The target is the pilus assembly protein PilP from Rhodobacterales.

Target sequence: MTTDTPTNVAASATMPDMLSLQNLAVIGVMMGQDAPAALIRSRRGDIARVTTGETAFGVTISAIDAAQVVLTDRAGTQHVLMVPGR

Starting nanobody, numbered sequentially along the chain: QVQLVESGGGSAQPGGSLRLSCAVSGSISNIAIEGWFRQAPGKQRELVARIFIGLKLTNYADSVKGRFTISRDNGWNTVYLQSNSLKPEDSAVYYCNVQLLEGGRTSQDDYWGQGTQVTVSS

Computed backbone of the complex, before any changes:
Amino acid sequence: MTTDTPTNVAASATMPDMLSLQNLAVIGVMMGQDAPAALIRSRRGDIARVTTGETAFGVTISAIDAAQVVLTDRAGTQHVLMVPGR
Amino acid sequence: QVQLVESGGGSAQPGGSLRLSCAVSGSISNIAIEGWFRQAPGKQRELVARIFIGLKLTNYADSVKGRFTISRDNGWNTVYLQSNSLKPEDSAVYYCNVQLLEGGRTSQDDYWGQGTQVTVSS
Repeated sequence: MTTDTPTNVAASATMPDMLSLQNLAVIGVMMGQDAPAALIRSRRGDIARVTTGETAFGVTISAIDAAQVVLTDRAGTQHVLMVPGR
Repeated sequence: QVQLVESGGGSAQPGGSLRLSCAVSGSISNIAIEGWFRQAPGKQRELVARIFIGLKLTNYADSVKGRFTISRDNGWNTVYLQSNSLKPEDSAVYYCNVQLLEGGRTSQDDYWGQGTQVTVSS
């Protein structure tokens, strides 16, 4: 049974950066024989595996390659994030 | 510290063509996105076309698909917009835009050219 925190608690959640999804990170991509997929981590630490066209954490994945991912936010603004490691 | 110089605007008849150019100079090794936007009088500035450099991917506004082509010259750091089958609705000031890649993501700072006027008459 999960109950959302009501409106009275948010003070501990300080956004590290106000204008972006800096609390969102690409932590990896999978470029196998299946459709490419990205692993996205939310500000709360949740992880989603998403392919192109799927939405997680308020953003839609618009493109994936081995080095970069394009995210589209709810305002339609597109962001390029580098895949970590190489 | 990127500088953008646009050229190629002017007048055209409906059905005509223009090629817009944007010479990009300065610290260009970290460019993530290059694009063209336009703004008609009384309207908000809108995306026309963009290139995601590292992914080699292009996007177009629905209103220009099949008529406009964005491209780059690899050797000269120039972005082009080939604008075919022009309509009066394409009349606007066209702006070149560059967004840099910083810290593993697109920077909040972007760079704009001064704009070049395109006028399509009847």

Every structure and change in binding described here was predicted by computation, not measured.

The first mutant combined L55F in the nanobody's CDR2 with G103R, R105L and T106D in CDR3. It was expected to help, and replaced the starting design as the incumbent, the best so far. The larger F55 kept leucine's contacts with target A63, D65, Q68 and V70 and added I64, while R103 reached target M82. The binder also shifted. L105 left target L81 to lie against L24 and H79, forming a backbone hydrogen bond with L24, and D106 traded hydrogen bonds to target V80 for contact with N23. Binder Q99 gained a bond to the backbone of target Q78, while G104 lost its bond to M82. With so much moving, no single mutation could take the credit.

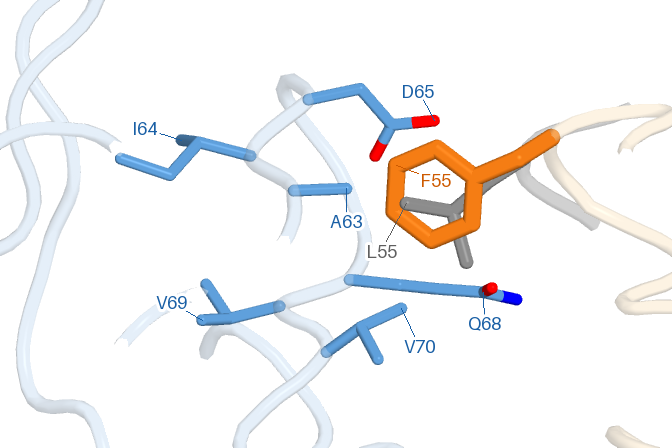
L55F beside target A63, I64, D65, Q68 and V70, with the old side chain gray, the new one orange and the target blue. In every panel, a dashed line is a polar contact in that particular model; the text goes by what most predictions agree on, which may be fewer bonds.

Next came F52L and G54V in CDR2 with Q99L and L105M in CDR3, a set expected to hurt badly. No reliable binding arrangement emerged. F52 had covered target V70, Q78 and V80, and leucine at 99 could not supply glutamine's side-chain hydrogen bond, so there were several suspects.

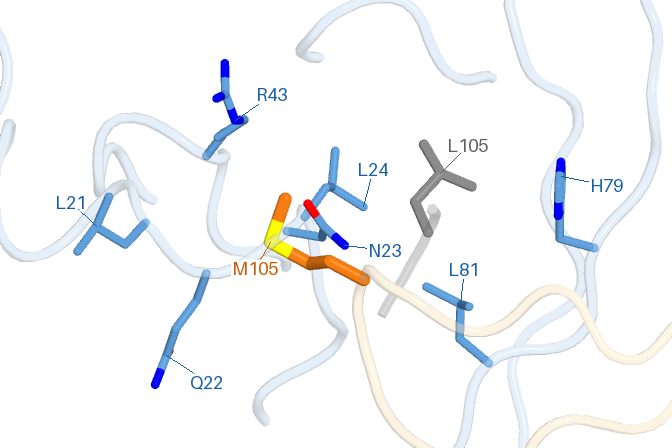
L105M near target L24, H79 and L81, with the mutant laid onto the incumbent's pose.

L105Y alone was expected to do serious harm, and left the binder's placement uncertain. The long, polar-tipped tyrosine may not have fitted where leucine sat against target L24 and H79.

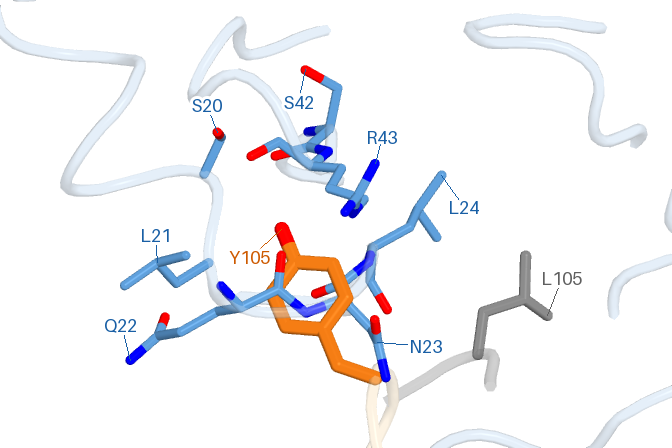
L105Y near target L21, N23 and L24, overlaid on the incumbent's pose.

Combining R50I, G54S and N59R in CDR2 with R103N was also expected to hurt greatly. I50 still touched target Q78 but could not hydrogen-bond to it as arginine had, and binder Q99 lost its bond to that residue too. The shorter N103 only grazed target M82, while S54 and R59 added little. Losing the polar grip on Q78 plausibly contributed.

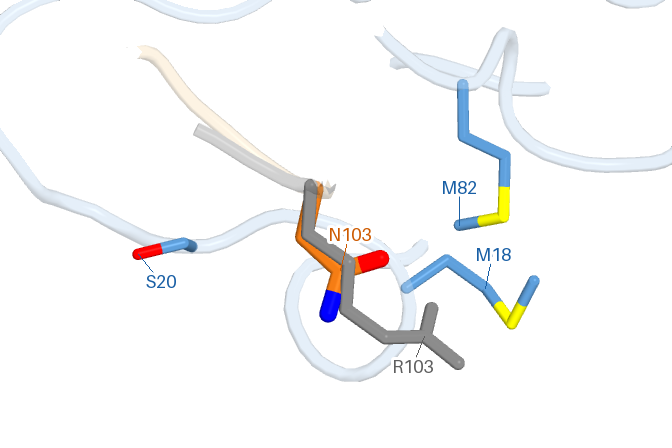
R103N with target M18, S20 and M82.

The CDR3 pair E102I and D110S was expected to help, and became the incumbent. I102 kept the backbone hydrogen bonds to target V80 and M82 and the contact with L81. Glutamate's bond to target H79 disappeared, but binder D109 took over that role. Isoleucine favors an extended backbone and suits a greasy neighbor, so it may have been a better partner for this target strand. Position 110 had no lasting contact before or after, though its contribution could not be separated.

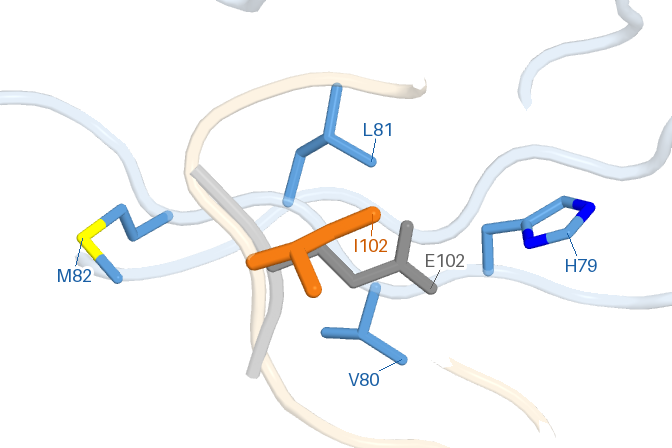
E102I alongside target H79, V80, L81 and M82.

F55L with Q99S was expected to hurt. Leucine kept target D65 and Q68 but let go of A63, I64 and V70, and serine was apparently too short to bond to the backbone of target Q78. Both mutations gave up reach.

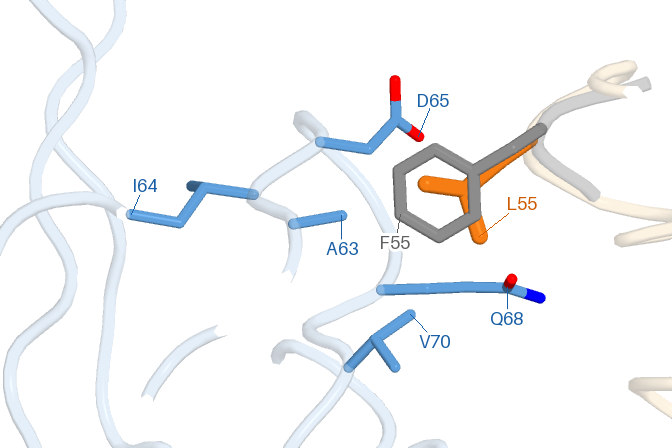
F55L facing target A63, I64, D65, Q68 and V70.

A mutant carrying A32Q in CDR1, G54S, L101I and I102T was likewise expected to hurt. Q32 and S54 each gained a hydrogen bond to target Q68, and I101 kept leucine's contacts, but T102 no longer rested against target L81. New hydrogen bonds must compete with water, and these may not have repaid the lost hydrophobic contact.

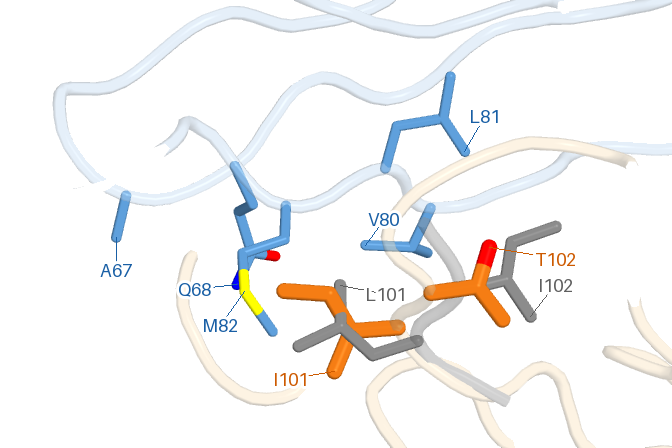
L101I and I102T with target Q68, V80, L81 and M82.

For I28T in CDR1 together with R103I, the expected harm was large, and the complex could not be modelled with confidence. I28 had made no lasting target contact, whereas R103 had lain against target M82. Isoleucine may have been a poor substitute for arginine's long, flexible chain, though an indirect effect through CDR1 remained possible.

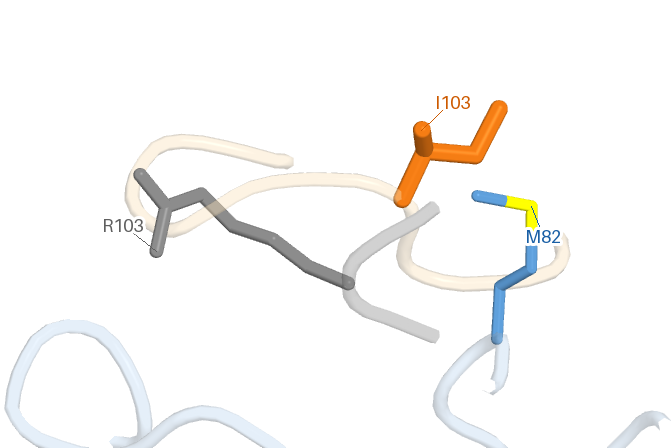
R103I next to target M82.

R50S plus L105A was expected to hurt severely, again without a dependable pose. These truncations removed the arginine that bonded to target Q78 and most of the leucine that nestled among target L24, H79 and L81. Either loss could have mattered.

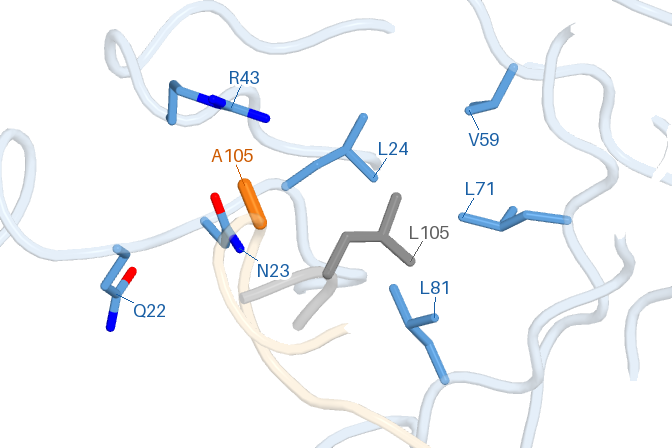
L105A near target N23, L24 and L81, placed on the incumbent's pose.

On its own, I102A was expected to hurt. The backbone bonds to target V80 and M82 survived, but the contact with L81 did not, suggesting that the side chain contributed something beyond the backbone pairing.

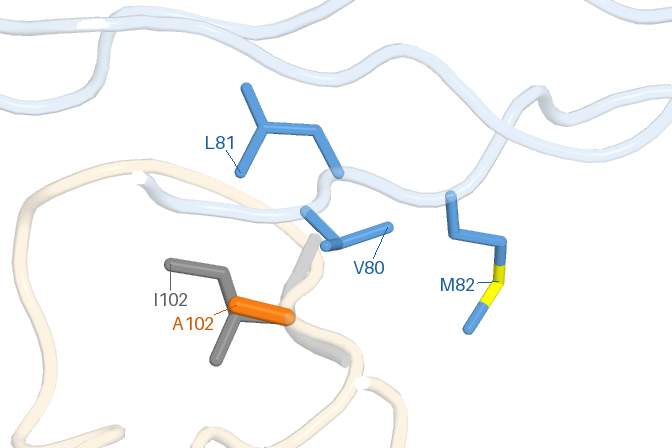
I102A beside target V80, L81 and M82.

L105V shortened its side chain by just one carbon, yet was expected to hurt a great deal. The binder shifted, and V105 held none of leucine's contacts, including the backbone bonds to target N23 and L24. Valine's shorter reach and earlier branching probably suited this spot poorly.

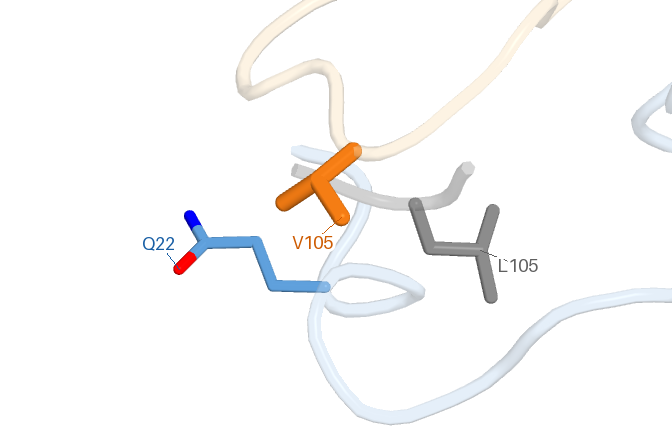
L105V near target Q22, with the old binder laid onto the new pose.

Swapping one isomer for another, I102L was expected to be very damaging. Leucine kept both the backbone bonds to target V80 and M82 and the contact with L81, so the contacts did not explain the result. Side-chain shape may have mattered, since hydrophobicity hardly changed.

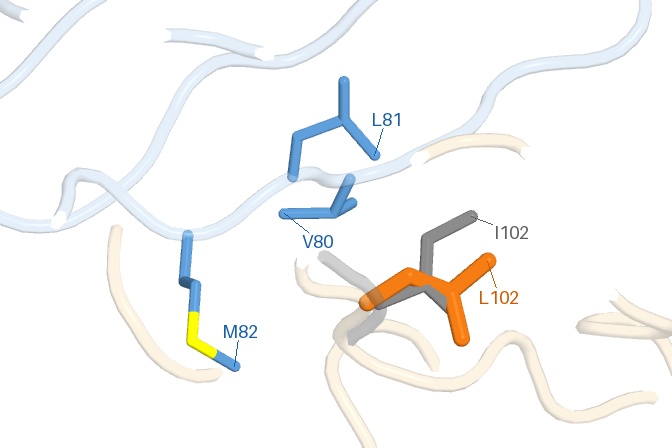
I102L against target V80, L81 and M82.

F55R, L101G, D106L and D109S together were expected to hurt heavily, and produced no trustworthy complex. They put a charge where F55 had covered target A63, I64 and V70, deleted the side chain lying across target V80, L81 and M82, and replaced the aspartates that met target N23 and H79. The blame could not be divided.

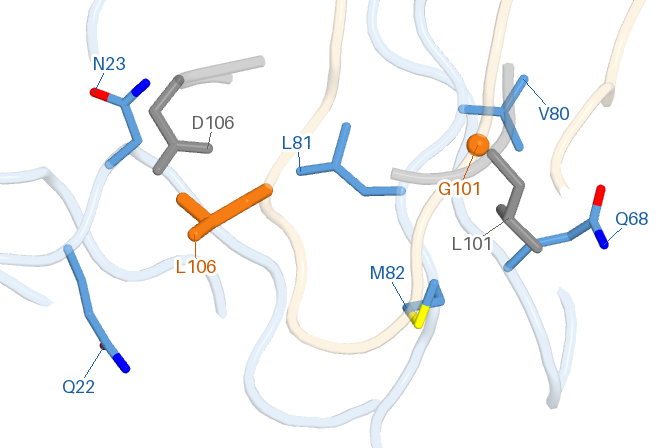
D106L and L101G near target N23, V80, L81 and M82, superimposed on the incumbent's pose.

The single CDR3 mutation G104Y was expected to help, and this mutant became the incumbent. Glycine had only brushed the target around N23 to A25, whereas tyrosine settled against target Q22, N23 and A25. Its broad ring and hydroxyl plausibly suited this partly polar patch, using surface that glycine had left uncovered.

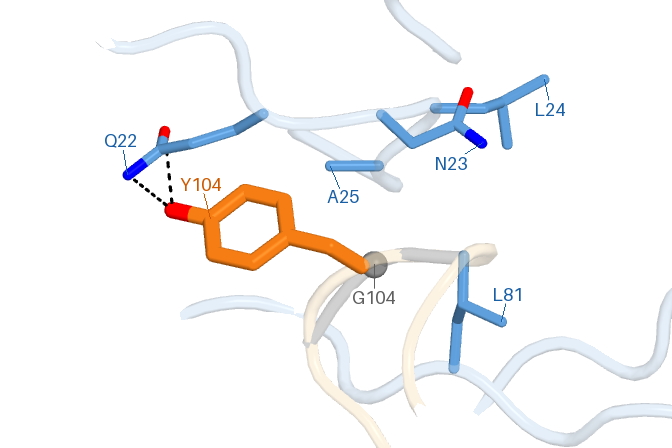
G104Y with target Q22, N23, L24 and A25.

Large harm was expected from I33V in CDR1 combined with G54K, F55A and D109Q. The binder's position became uncertain. The mutations trimmed a side chain touching target V80, added a long lysine near target D65 and Q68, removed the F55 ring and neutralized the partner of target H79, leaving no single culprit.

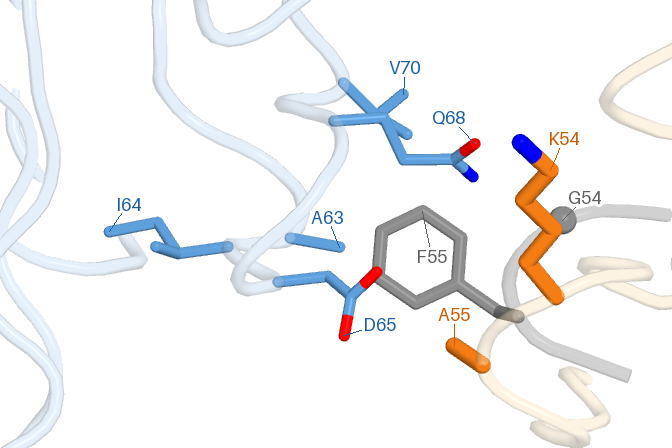
F55A and G54K near target A63, D65, Q68 and V70.

F55I, L101M, L105F and D109M were also expected to hurt badly, with no convincing pose. All the replacements were hydrophobic, but they reshaped the side chains facing target V70, V80 and L24 and removed the one bonding to H79. Greasiness alone did not seem to be enough.

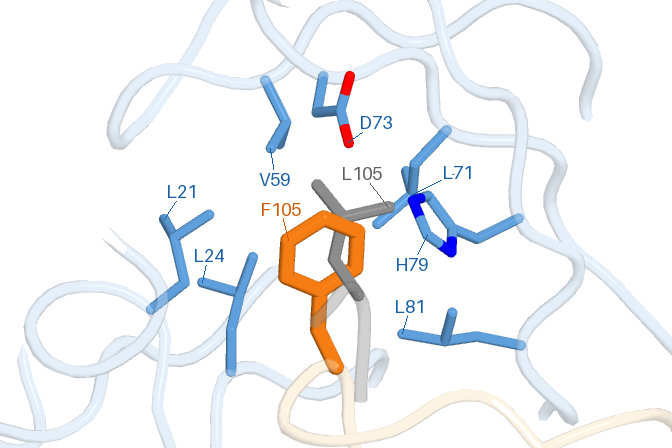
L105F among target L21, L24, H79 and L81.

With L105N, the change was expected to hurt sharply. Asparagine kept the backbone bond to target L24 and touched L21, but lost leucine's packing against L24 and H79, and binder Y104 slipped away from target N23. A polar amide of roughly leucine's size was probably a poor match for these mostly hydrophobic surroundings.

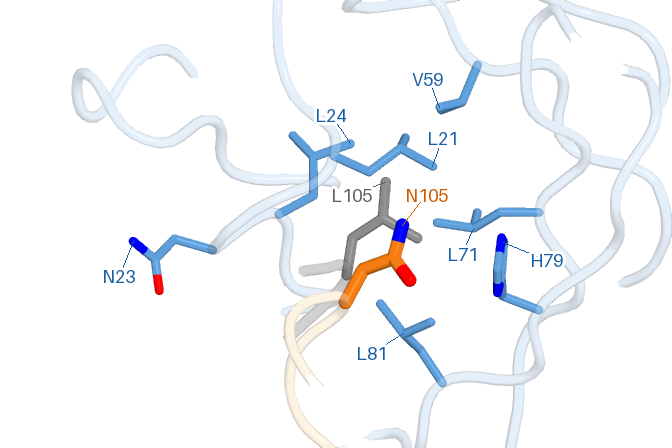
L105N among target L21, L24, H79 and L81.

L105I paired with D106R was expected to hurt, though less severely. I105 kept leucine's contacts, also touched target L21 and L81, and formed a backbone bond with N23. R106, with its charge reversed, lost aspartate's contact with N23. That loss or isoleucine's different shape might have been responsible.

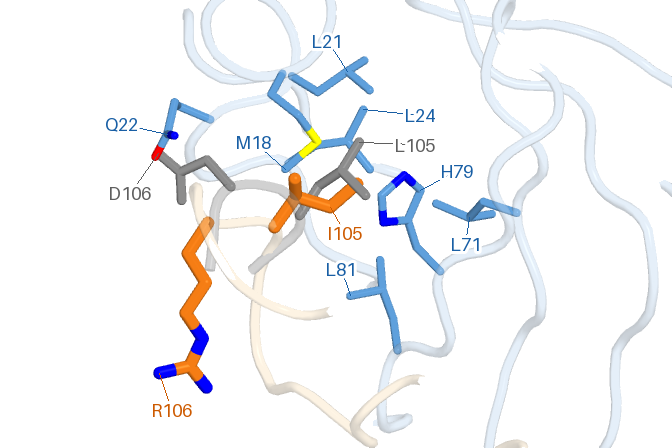
L105I and D106R with target L21, Q22, L24, H79 and L81.

Q99S with I102L was expected to hurt considerably. S99 lost the hydrogen bond to target Q78, and L102 kept its backbone bonds but lost target L81. Binder L105 picked up contacts with target L21 and N23, apparently without compensating. The result agreed with the earlier penalty for I102L alone.

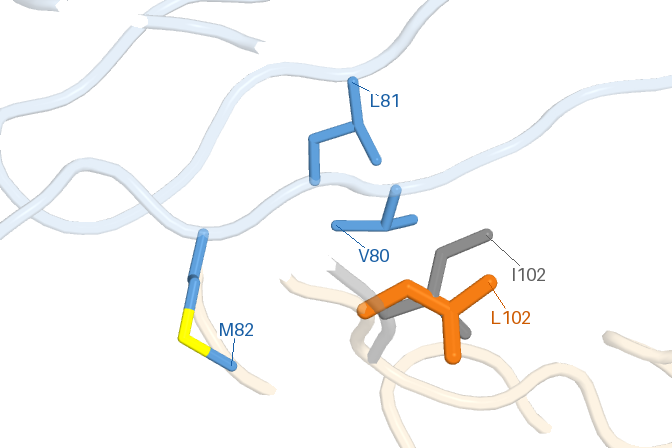
I102L beside target V80, L81 and M82, with the old binder overlaid on the new pose.

The best design overall was the G104Y mutant, which carried L55F, E102I, G103R, G104Y, R105L, T106D and D110S. It had a confidently modelled interface and was expected to bind far better than the starting nanobody.

Final sequence: QVQLVESGGGSAQPGGSLRLSCAVSGSISNIAIEGWFRQAPGKQRELVARIFIGFKLTNYADSVKGRFTISRDNGWNTVYLQSNSLKPEDSAVYYCNVQLLIRYLDSQDSYWGQGTQVTVSS

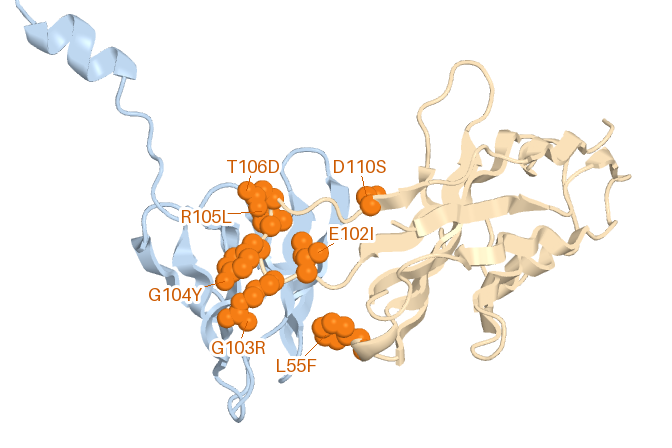
The final complex, with the target pale blue, the binder pale orange and side chains that differ from the start as orange spheres.

For this target, the predictions favored a CDR3 that paired its backbone with target V80 and M82 through position 102, and with target L24 through position 105. Single mutations gave the clearest preferences: isoleucine at 102 against target L81, leucine at 105 against target L24 and H79, and tyrosine rather than glycine at 104 over target Q22, N23 and A25.

Other preferences were less certain because they rested on combined mutations. The favored design spread an aromatic F55 across target A63, I64 and V70, with F52 also on V70. It surrounded target V80 with the hydrophobic A32, I33 and L101, and laid the long R103 against target M82. Polar side chains completed the interface, with R50 and Q99 bonding to target Q78, D109 bonding to H79 and D106 touching N23.

The predictions argued against alanine or leucine at 102 and against tyrosine, valine or asparagine at 105. More tentatively, they disfavored shrinking F55 or giving up the bonds to target Q78. Exact side-chain shape appeared to matter as much as hydrophobicity, so even conservative swaps deserve caution here.